Designing a minibinder against a STAS/SEC14 domain-containing protein

How does a small helical protein cover a greasy patch without stranding the polar groups around it? This site, on a STAS/SEC14 domain-containing protein from Chloroflexota, mixes aliphatic and aromatic side chains with amides, hydroxyls and arginines. Burying the first kind is generally favorable, while the others need partners to replace the water they lose.

Target sequence: MGCEISWYIPGRVVKAEFSGDINLQEAEAASELATQFIQSGEPPLVHLLADATKLERFPTNLNLLNRSASKHLWQPKLGWTIVISTNSTTRFISGIITQVARVRFRMFPTYSEGLNFLADQDSTLRDIIANMSTVATE

Starting binder, 94 residues: SEEKEAEIEIVLIKIMEALDKFDEAMESAEDGGPEKYKELKDLLKGLKKLFKQYFKLLKDSDDPFDDFEEWKKDFEEFVKYREKYIEELEEEAN

This is the structural model for those sequences.
Amino acid sequence: MGCEISWYIPGRVVKAEFSGDINLQEAEAASELATQFIQSGEPPLVHLLADATKLERFPTNLNLLNRSASKHLWQPKLGWTIVISTNSTTRFISGIITQVARVRFRMFPTYSEGLNFLADQDSTLRDIIANMSTVATE
Amino acid sequence: SEEKEAEIEIVLIKIMEALDKFDEAMESAEDGGPEKYKELKDLLKGLKKLFKQYFKLLKDSDDPFDDFEEWKKDFEEFVKYREKYIEELEEEAN
């Protein structure tokens, strides 16, 4: 599957990792699974980390994508959506999709910058994120 | 305001529609003739008008985001790359 959903920080941050060309069916399945993760996470908010660094192409029908593969963006427990990408097309289109859903979101070129932002916005994650950075550099 | 937010949503939906039309037209760009190249240019021109409208609405919104200039740059690069591609197709057809 061109999209993998997993816990980045158990119960607190869901990671969606995209690669290659994503079709509508894959996006729908990913949205449904991400919804399940968010619903099962710890209150008050579960954040989403969307790694689009390996994403090459969005589904061909953005209107249909918005209507059928955005369920996770409407979850009340969803906190921040952090998009990781350096590609301007990916960033532009991702911004359009997330803006339509009116969710809290920011885009960054690296995990480090995205996680630092998240730690600033949710202080309960500050120590957890700091420890992850120390381990990851090894 | 609610009225301004609704206008923003409408323009965003129109931008998605314009992107879908452009992507569909691009499917036959390499085998297209002058009419196809004109169609692609017109679609990009329409997209630029919509994005200008969107930026104006966003500037007036209660919640302008810190990434405004960076997102504007992302859009400008998106359009520039496609305009250049269309120009190259026209030159090869001559």

The binder's first helix lies against the target's Leu62, Ile96 and Val100, and its third runs along the target's Ser88, Arg91 and Phe92. All structures and binding effects here are model predictions, so experiments might show something different. Each mutant carries swaps in the binder and is compared with the reference, the best design up to that point.

Mutant 1. In essence, I15L/F65N pushes predicted binding downward. The binder's Leu15 rests on the target's Ile96 as Ile15 did. In a binder loop, Phe65 only grazed the target's Gln99, whereas Asn65 lies against the target's Phe105. These contacts do not explain the decline, and the starting design remains the reference.

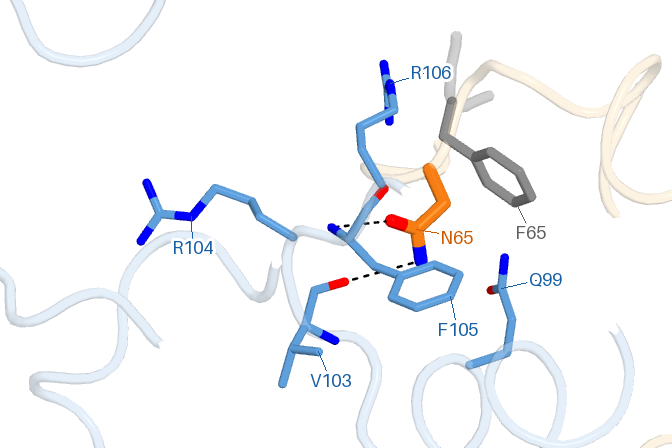
F65N, with the old binder laid onto the new pose, the old side chain gray, the new one orange, and target residues including Gln99 and Phe105 blue. Each close-up shows one of several predicted models, with close polar atoms joined by dashes; some don't hold up in repeat predictions, and the text doesn't count them.

Mutant 2. Once F65N/F68I is in the sequence, expected affinity is lower. The binder's Asn65 now just brushes the target's Arg106, and position 68, in the third helix, has no lasting target contact as either Phe or Ile. Removing two aromatic rings might disturb the binder's own packing, but that is conjecture. Neither swap is kept.

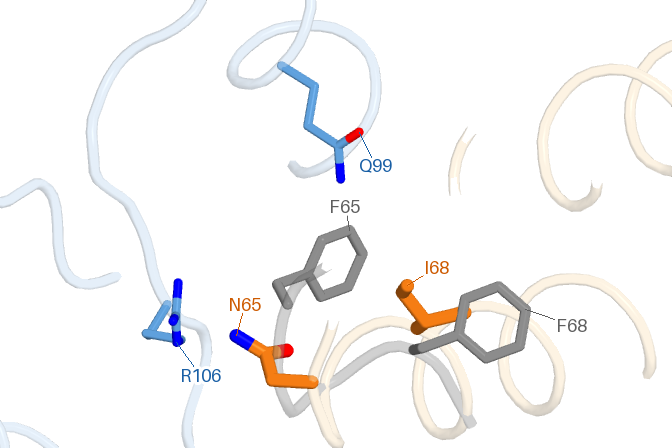
F65N/F68I, with the target's Gln99 and Arg106.

Mutant 3. Compared with the reference, the binder carrying E17A/Y54F shows a large predicted loss of affinity. The model cannot place it reliably, so there are no new contacts to read. The binder's Glu17 and Tyr54 had only skimmed the target's Asn63 and Gln99, respectively, which leaves so large an effect unexplained. The reference stands.

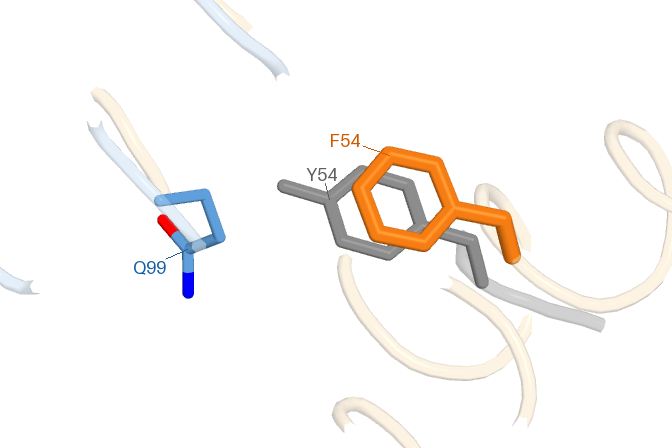
Y54F, with the target's Gln99.

Mutant 4. Bearing L12A/E17T, the binder is predicted to hold the target with about the same strength. Shortening its Leu12 gives up packing on the target's Gln99 and Val100, and its Met16 also leaves Val100. In return, the binder's Thr17 hydrogen-bonds to the target's Asn63, and its Tyr54 reaches the target's Ile96. Gains and losses may cancel, and the reference is unchanged.

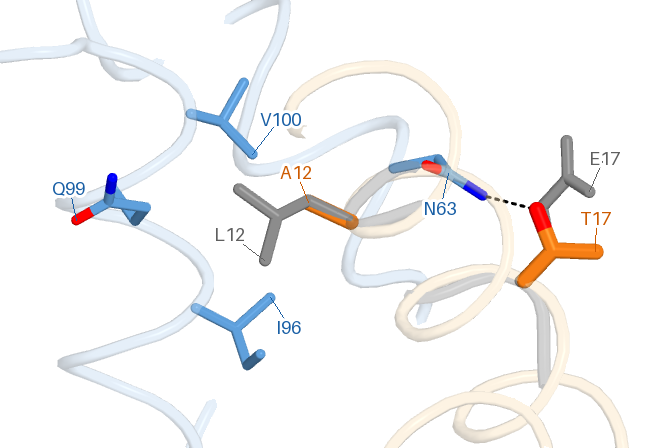
L12A/E17T, with the target's Asn63, Ile96, Gln99 and Val100.

Mutant 5. What happens to computed binding with E17D/D20S is that it goes down. The binder's Asp20 nestled against the target's Asn61 and Leu62 and hydrogen-bonded to the backbone of Leu62 and Asn63; Ser20 keeps only the Asn63 bond. Binder position 17 stays marginal. Weaker backbone anchoring is a plausible cause, despite a new salt bridge from the binder's Asp67 to the target's Arg106. The pair is dropped.

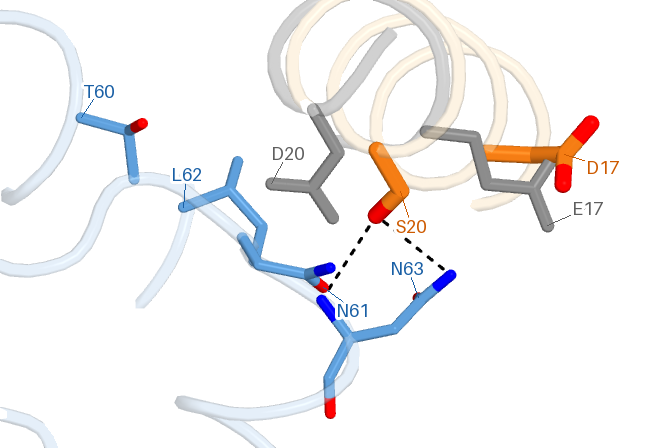
E17D/D20S, with the target's Thr60, Asn61, Leu62 and Asn63.

Mutant 6. Modelled binding after S28K/E77K remains comparable. Binder position 28 stays clear of the target. Its Lys77 still touches the target's Ser88 but lacks the hydrogen bond Glu77 made, and the salt bridge from its Glu70 to the target's Arg91 disappears. Neither polar link seems essential, perhaps because water competes for such groups. The reference stays.

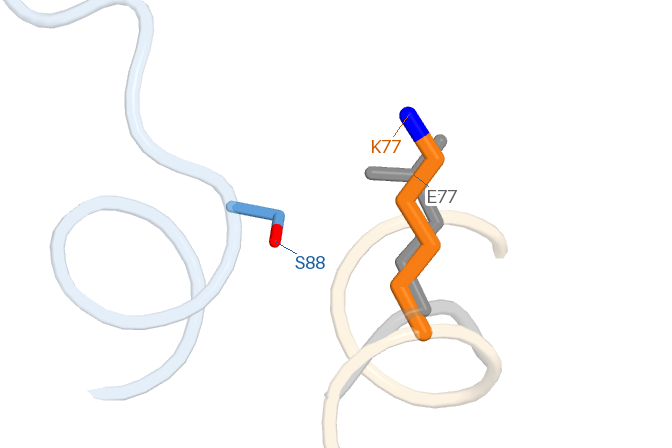
E77K, with the target's Ser88.

Mutant 7. Basically, I15L/L19Y pushes predicted binding upward. In the first helix, Tyr19 retains Leu19's packing on the target's Leu62 and Phe92, extends to its Ile93, and hydrogen-bonds to the backbone of its Thr60. The binder's Leu15 comes away from the target's Ile96. A larger ring filling hydrophobic space is an appealing explanation, although the swaps are not separated. Both enter the new reference.

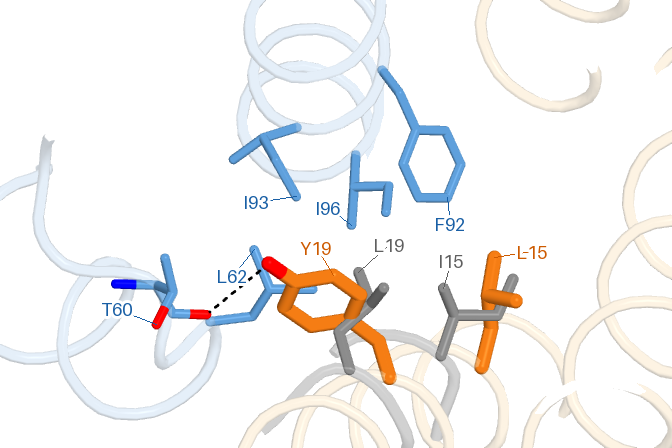
I15L/L19Y, with the target's Thr60, Leu62, Phe92, Ile93 and Ile96.

Mutant 8. With D20Q in the sequence, affinity is expected to be lower. The binder's Gln20 keeps contact with the target's Asn61 but loses all of Asp20's hydrogen bonds to the target's Leu62 and Asn63. This lone swap suggests that a short carboxylate fits that stretch of backbone in a way a longer, neutral amide cannot. Asp20 is retained.

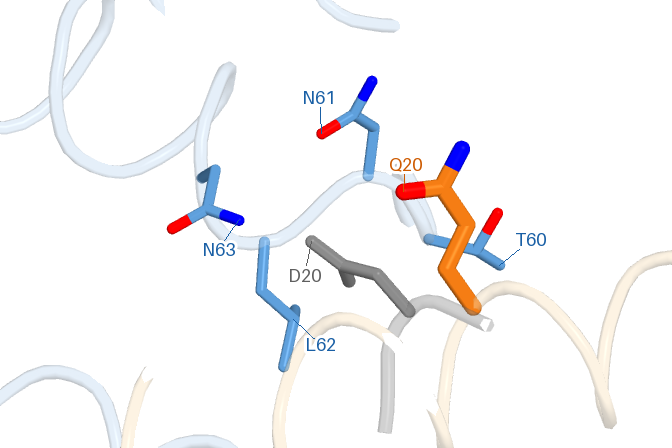
D20Q, with the target's Thr60, Asn61, Leu62 and Asn63.

Mutant 9. Relative to the reference, F75M/E77R brings a steep loss of predicted affinity. No trustworthy arrangement of the complex emerges. The binder's Phe75 had pressed on the target's Phe92, while its Glu77 hardly met the target's Ser88. Since Lys was tolerated at 77 in mutant 6, suspicion leans toward the missing ring, without proof. Both swaps are discarded.

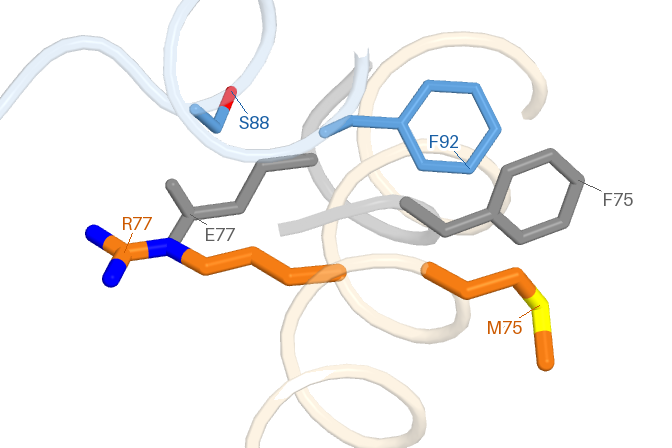
F75M/E77R, with the target's Ser88 and Phe92.

Mutant 10. Bearing D20E/F75L, the binder is predicted to bind far less strongly. Its position on the target becomes uncertain. Glu keeps the charge of the binder's Asp20 but may overshoot the target's Leu62 and Asn63 backbone, while Leu offers the target's Phe92 no aromatic face. Either could be responsible, and neither is kept.

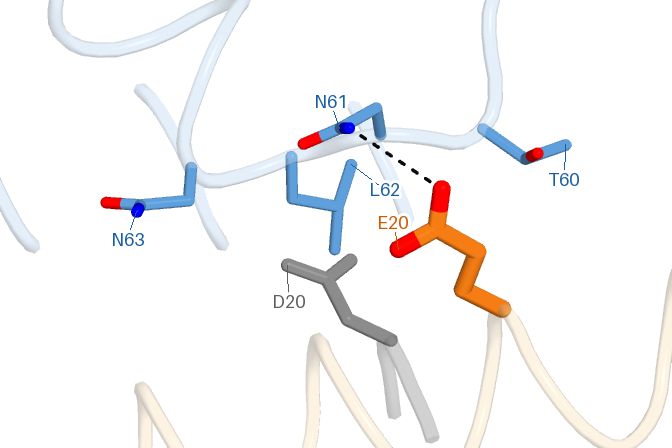
D20E, with the target's Thr60, Asn61, Leu62 and Asn63.

Mutant 11. With Y19F/E70D, computed binding essentially stays put. The binder's Phe19 cannot hydrogen-bond to the target's Thr60, yet still packs there and on the target's Leu62, Phe92 and Ile93. The shorter Asp70 gives up the salt bridge to the target's Arg91. The ring at binder position 19 thus appears to matter more than its hydroxyl. The reference keeps Tyr19 and Glu70.

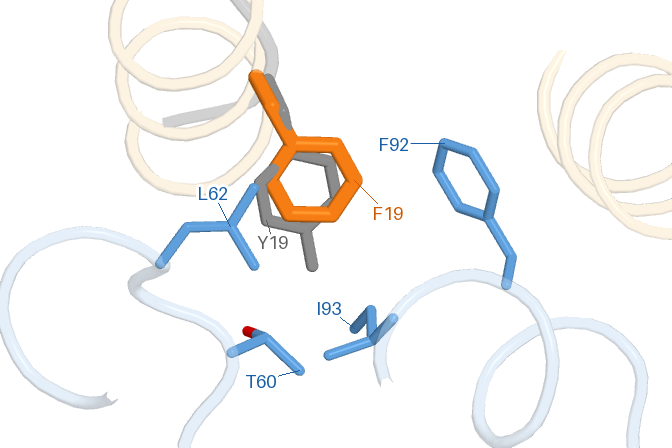
Y19F, with the target's Thr60, Leu62, Phe92 and Ile93.

Mutant 12. Predicted binding improves after D23A/F65N. The binder's Ala23 surrenders Asp23's hydrogen bond to the target's Thr60. Its Asn65 trades Phe65's packing on the target's Gln99 for a hydrogen bond to the target's Arg106, and its Tyr54 settles against Gln99. F65N also appeared in mutants 1 and 2, which fared worse, so any benefit from it may depend on context; D23A could equally be responsible. Both join the reference.

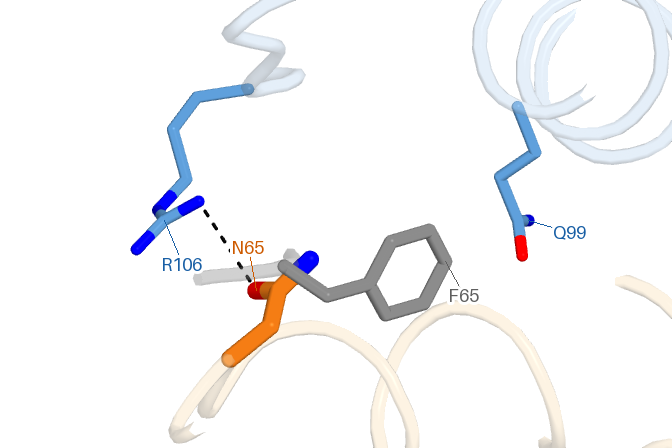
F65N, with the target's Gln99 and Arg106.

Mutant 13. Put simply, D74E/R82K pushes predicted binding sharply downward. The model finds no convincing fit. The binder's Asp74 had lain against the target's Ser88, Arg91 and Phe92, forming a salt bridge with Arg91, and its Arg82 had hydrogen-bonded to the target's Thr89. Both swaps preserve charge, so reach and shape probably matter at one or both of these third-helix positions. The reference holds.

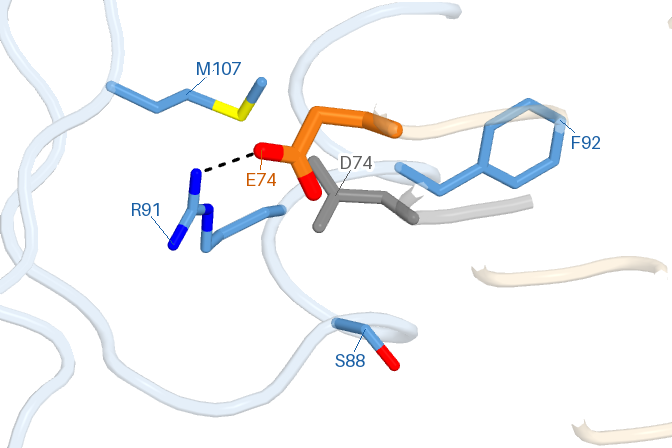
D74E, with the target's Ser88, Arg91, Phe92 and Met107.

Mutant 14. Once E5R/A23R is in place, expected affinity is much lower. The complex cannot be modelled with confidence. The binder's Glu5 and Ala23 had sat at the fringes of the target's Arg102 and Thr60, respectively. Arg5 might repel Arg102, and Arg23 might crowd the Thr60 loop, but neither idea is tested alone. The pair is set aside.

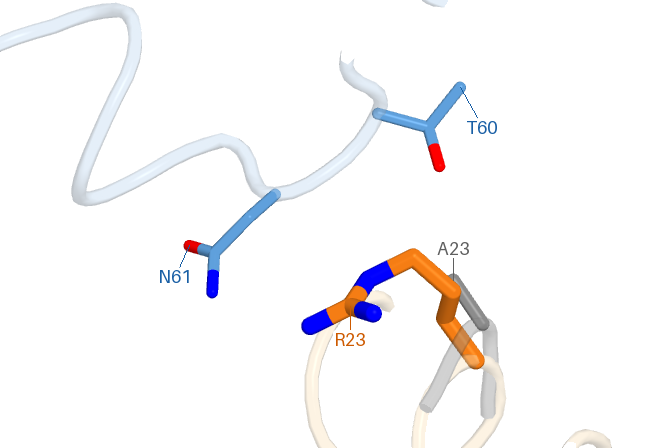
A23R, with the target's Thr60 and Asn61.

Mutant 15. Against the reference, the binder carrying L58Y shows a predicted loss of affinity. Leu or Tyr, this second-helix residue only glances off the target's Gln99, so the contacts offer no explanation. The bulkier ring may sit poorly within the binder itself. Leu58 stays.

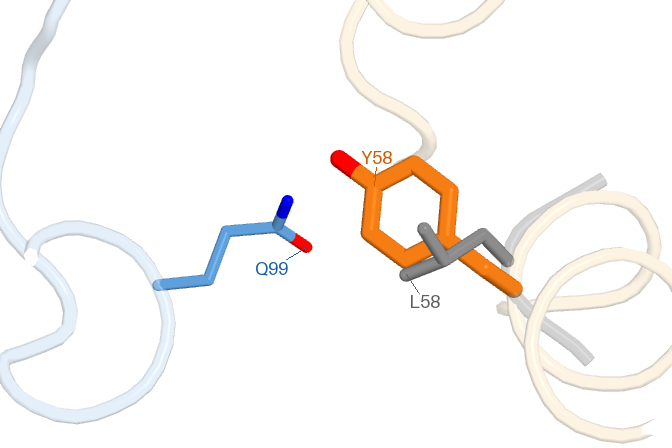
L58Y, with the target's Gln99.

Mutant 16. Carrying D74K/F75W, the binder is expected to bind much more weakly. It has no dependable placement on the target. Lys74 would put a positive charge where Asp74 paired with the target's Arg91, and Trp75 would demand more room than Phe75 beside the target's Phe92. Repulsion and crowding are both plausible, and neither swap is carried forward.

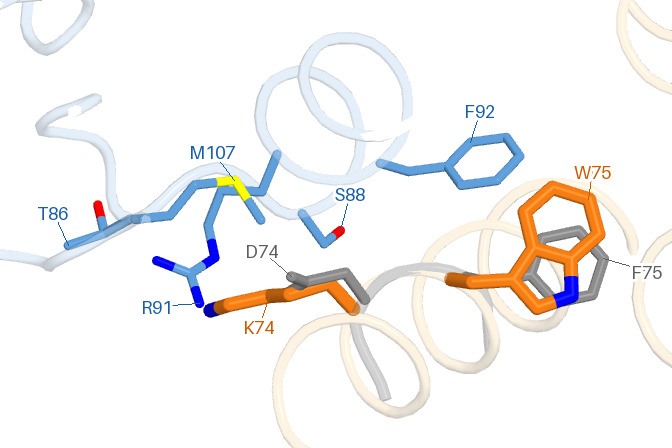
D74K/F75W laid onto the earlier design's pose, with the target's Ser88, Arg91 and Phe92.

Mutant 17. What E9Y does to predicted binding is raise it substantially. In the first helix, Glu9 formed a salt bridge with the target's Arg102. Tyr9 instead packs against the target's Arg102 and Val100 and hydrogen-bonds to the Val100 backbone. The binder's Ile13 also reaches Val100, though its Asp20 loses a hydrogen bond to the target's Asn63. Covering nonpolar surface while satisfying the backbone probably outweighs the lost ion pair. This becomes the reference.

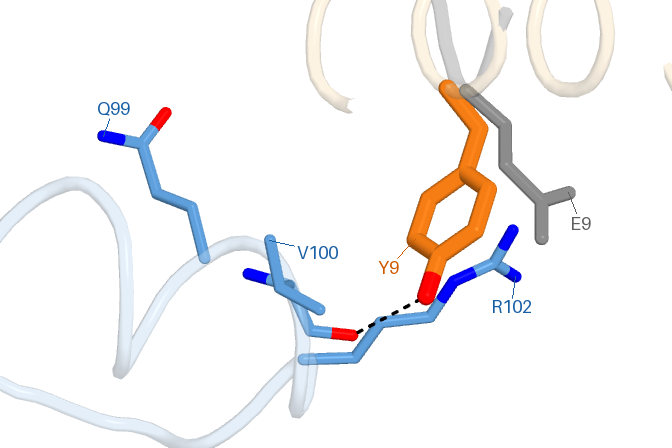
E9Y, with the target's Gln99, Val100 and Arg102.

Mutant 18. Modelled binding deteriorates greatly after W71F. The binder's Trp71 spanned the target's Phe92, Gly95, Ile96, Gln99 and Met107 and hydrogen-bonded to the Phe92 backbone. Phe71, smaller and lacking the indole NH, loses that bond along with the Gln99 and Met107 contacts. The binder's Tyr9 also loses its bond to the target's Val100. The full indole seems suited to the space that the target's Gly95 leaves open, and Trp71 is retained.

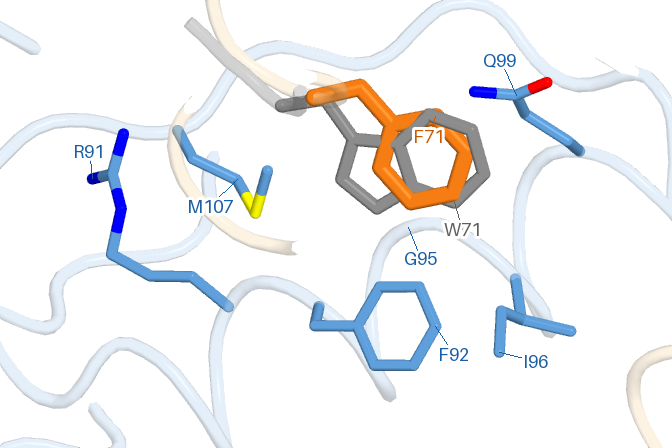
W71F, with the target's Phe92, Gly95, Ile96, Gln99 and Met107.

The best design overall is mutant 17, which carries E9Y/I15L/L19Y/D23A/F65N relative to the start. Its predicted binding is far better, and its interface is modelled with confidence.

Final binder: SEEKEAEIYIVLIKLMEAYDKFAEAMESAEDGGPEKYKELKDLLKGLKKLFKQYFKLLKDSDDPNDDFEEWKKDFEEFVKYREKYIEELEEEAN

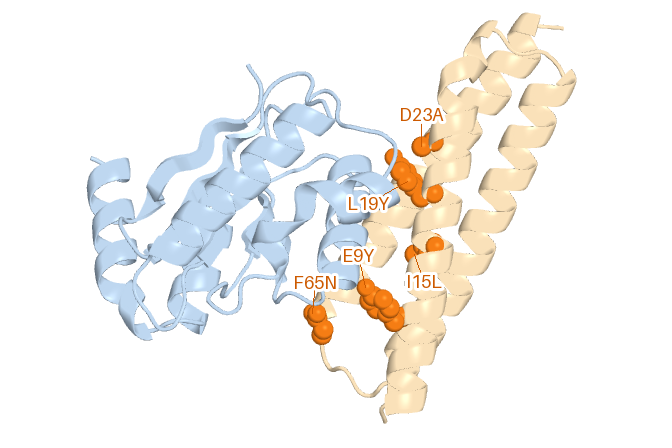
The whole final complex, with the target pale blue, the binder pale orange, and side chains that differ from the start as orange spheres.

For this target, the predictions favor aromatic side chains over its hydrophobic surface and polar groups matched to its backbone. Single swaps give the firmest support: the binder's Tyr9 against the target's Val100 and Arg102, its Trp71 across the target helix from Phe92 to Gln99, and its Asp20 at the target's Leu62 and Asn63. Paired swaps suggest a ring, Tyr or Phe, at binder position 19 near the target's Leu62 and Ile93. They also argue for keeping the binder's Phe75 on the target's Phe92, Asp74 beside its Arg91, and Arg82 at its Thr89. The binder's Ala23 and Asn65 are supported only together.

The predictions discourage shrinking the binder's Trp71, replacing its Asp20 or Phe75, and putting Tyr at 58, and more tentatively, placing positive charges opposite the target's arginines. Peripheral links, such as the binder's Glu70 salt bridge, look expendable, whereas near the center even a swap that preserves charge or aromaticity can carry a large predicted cost.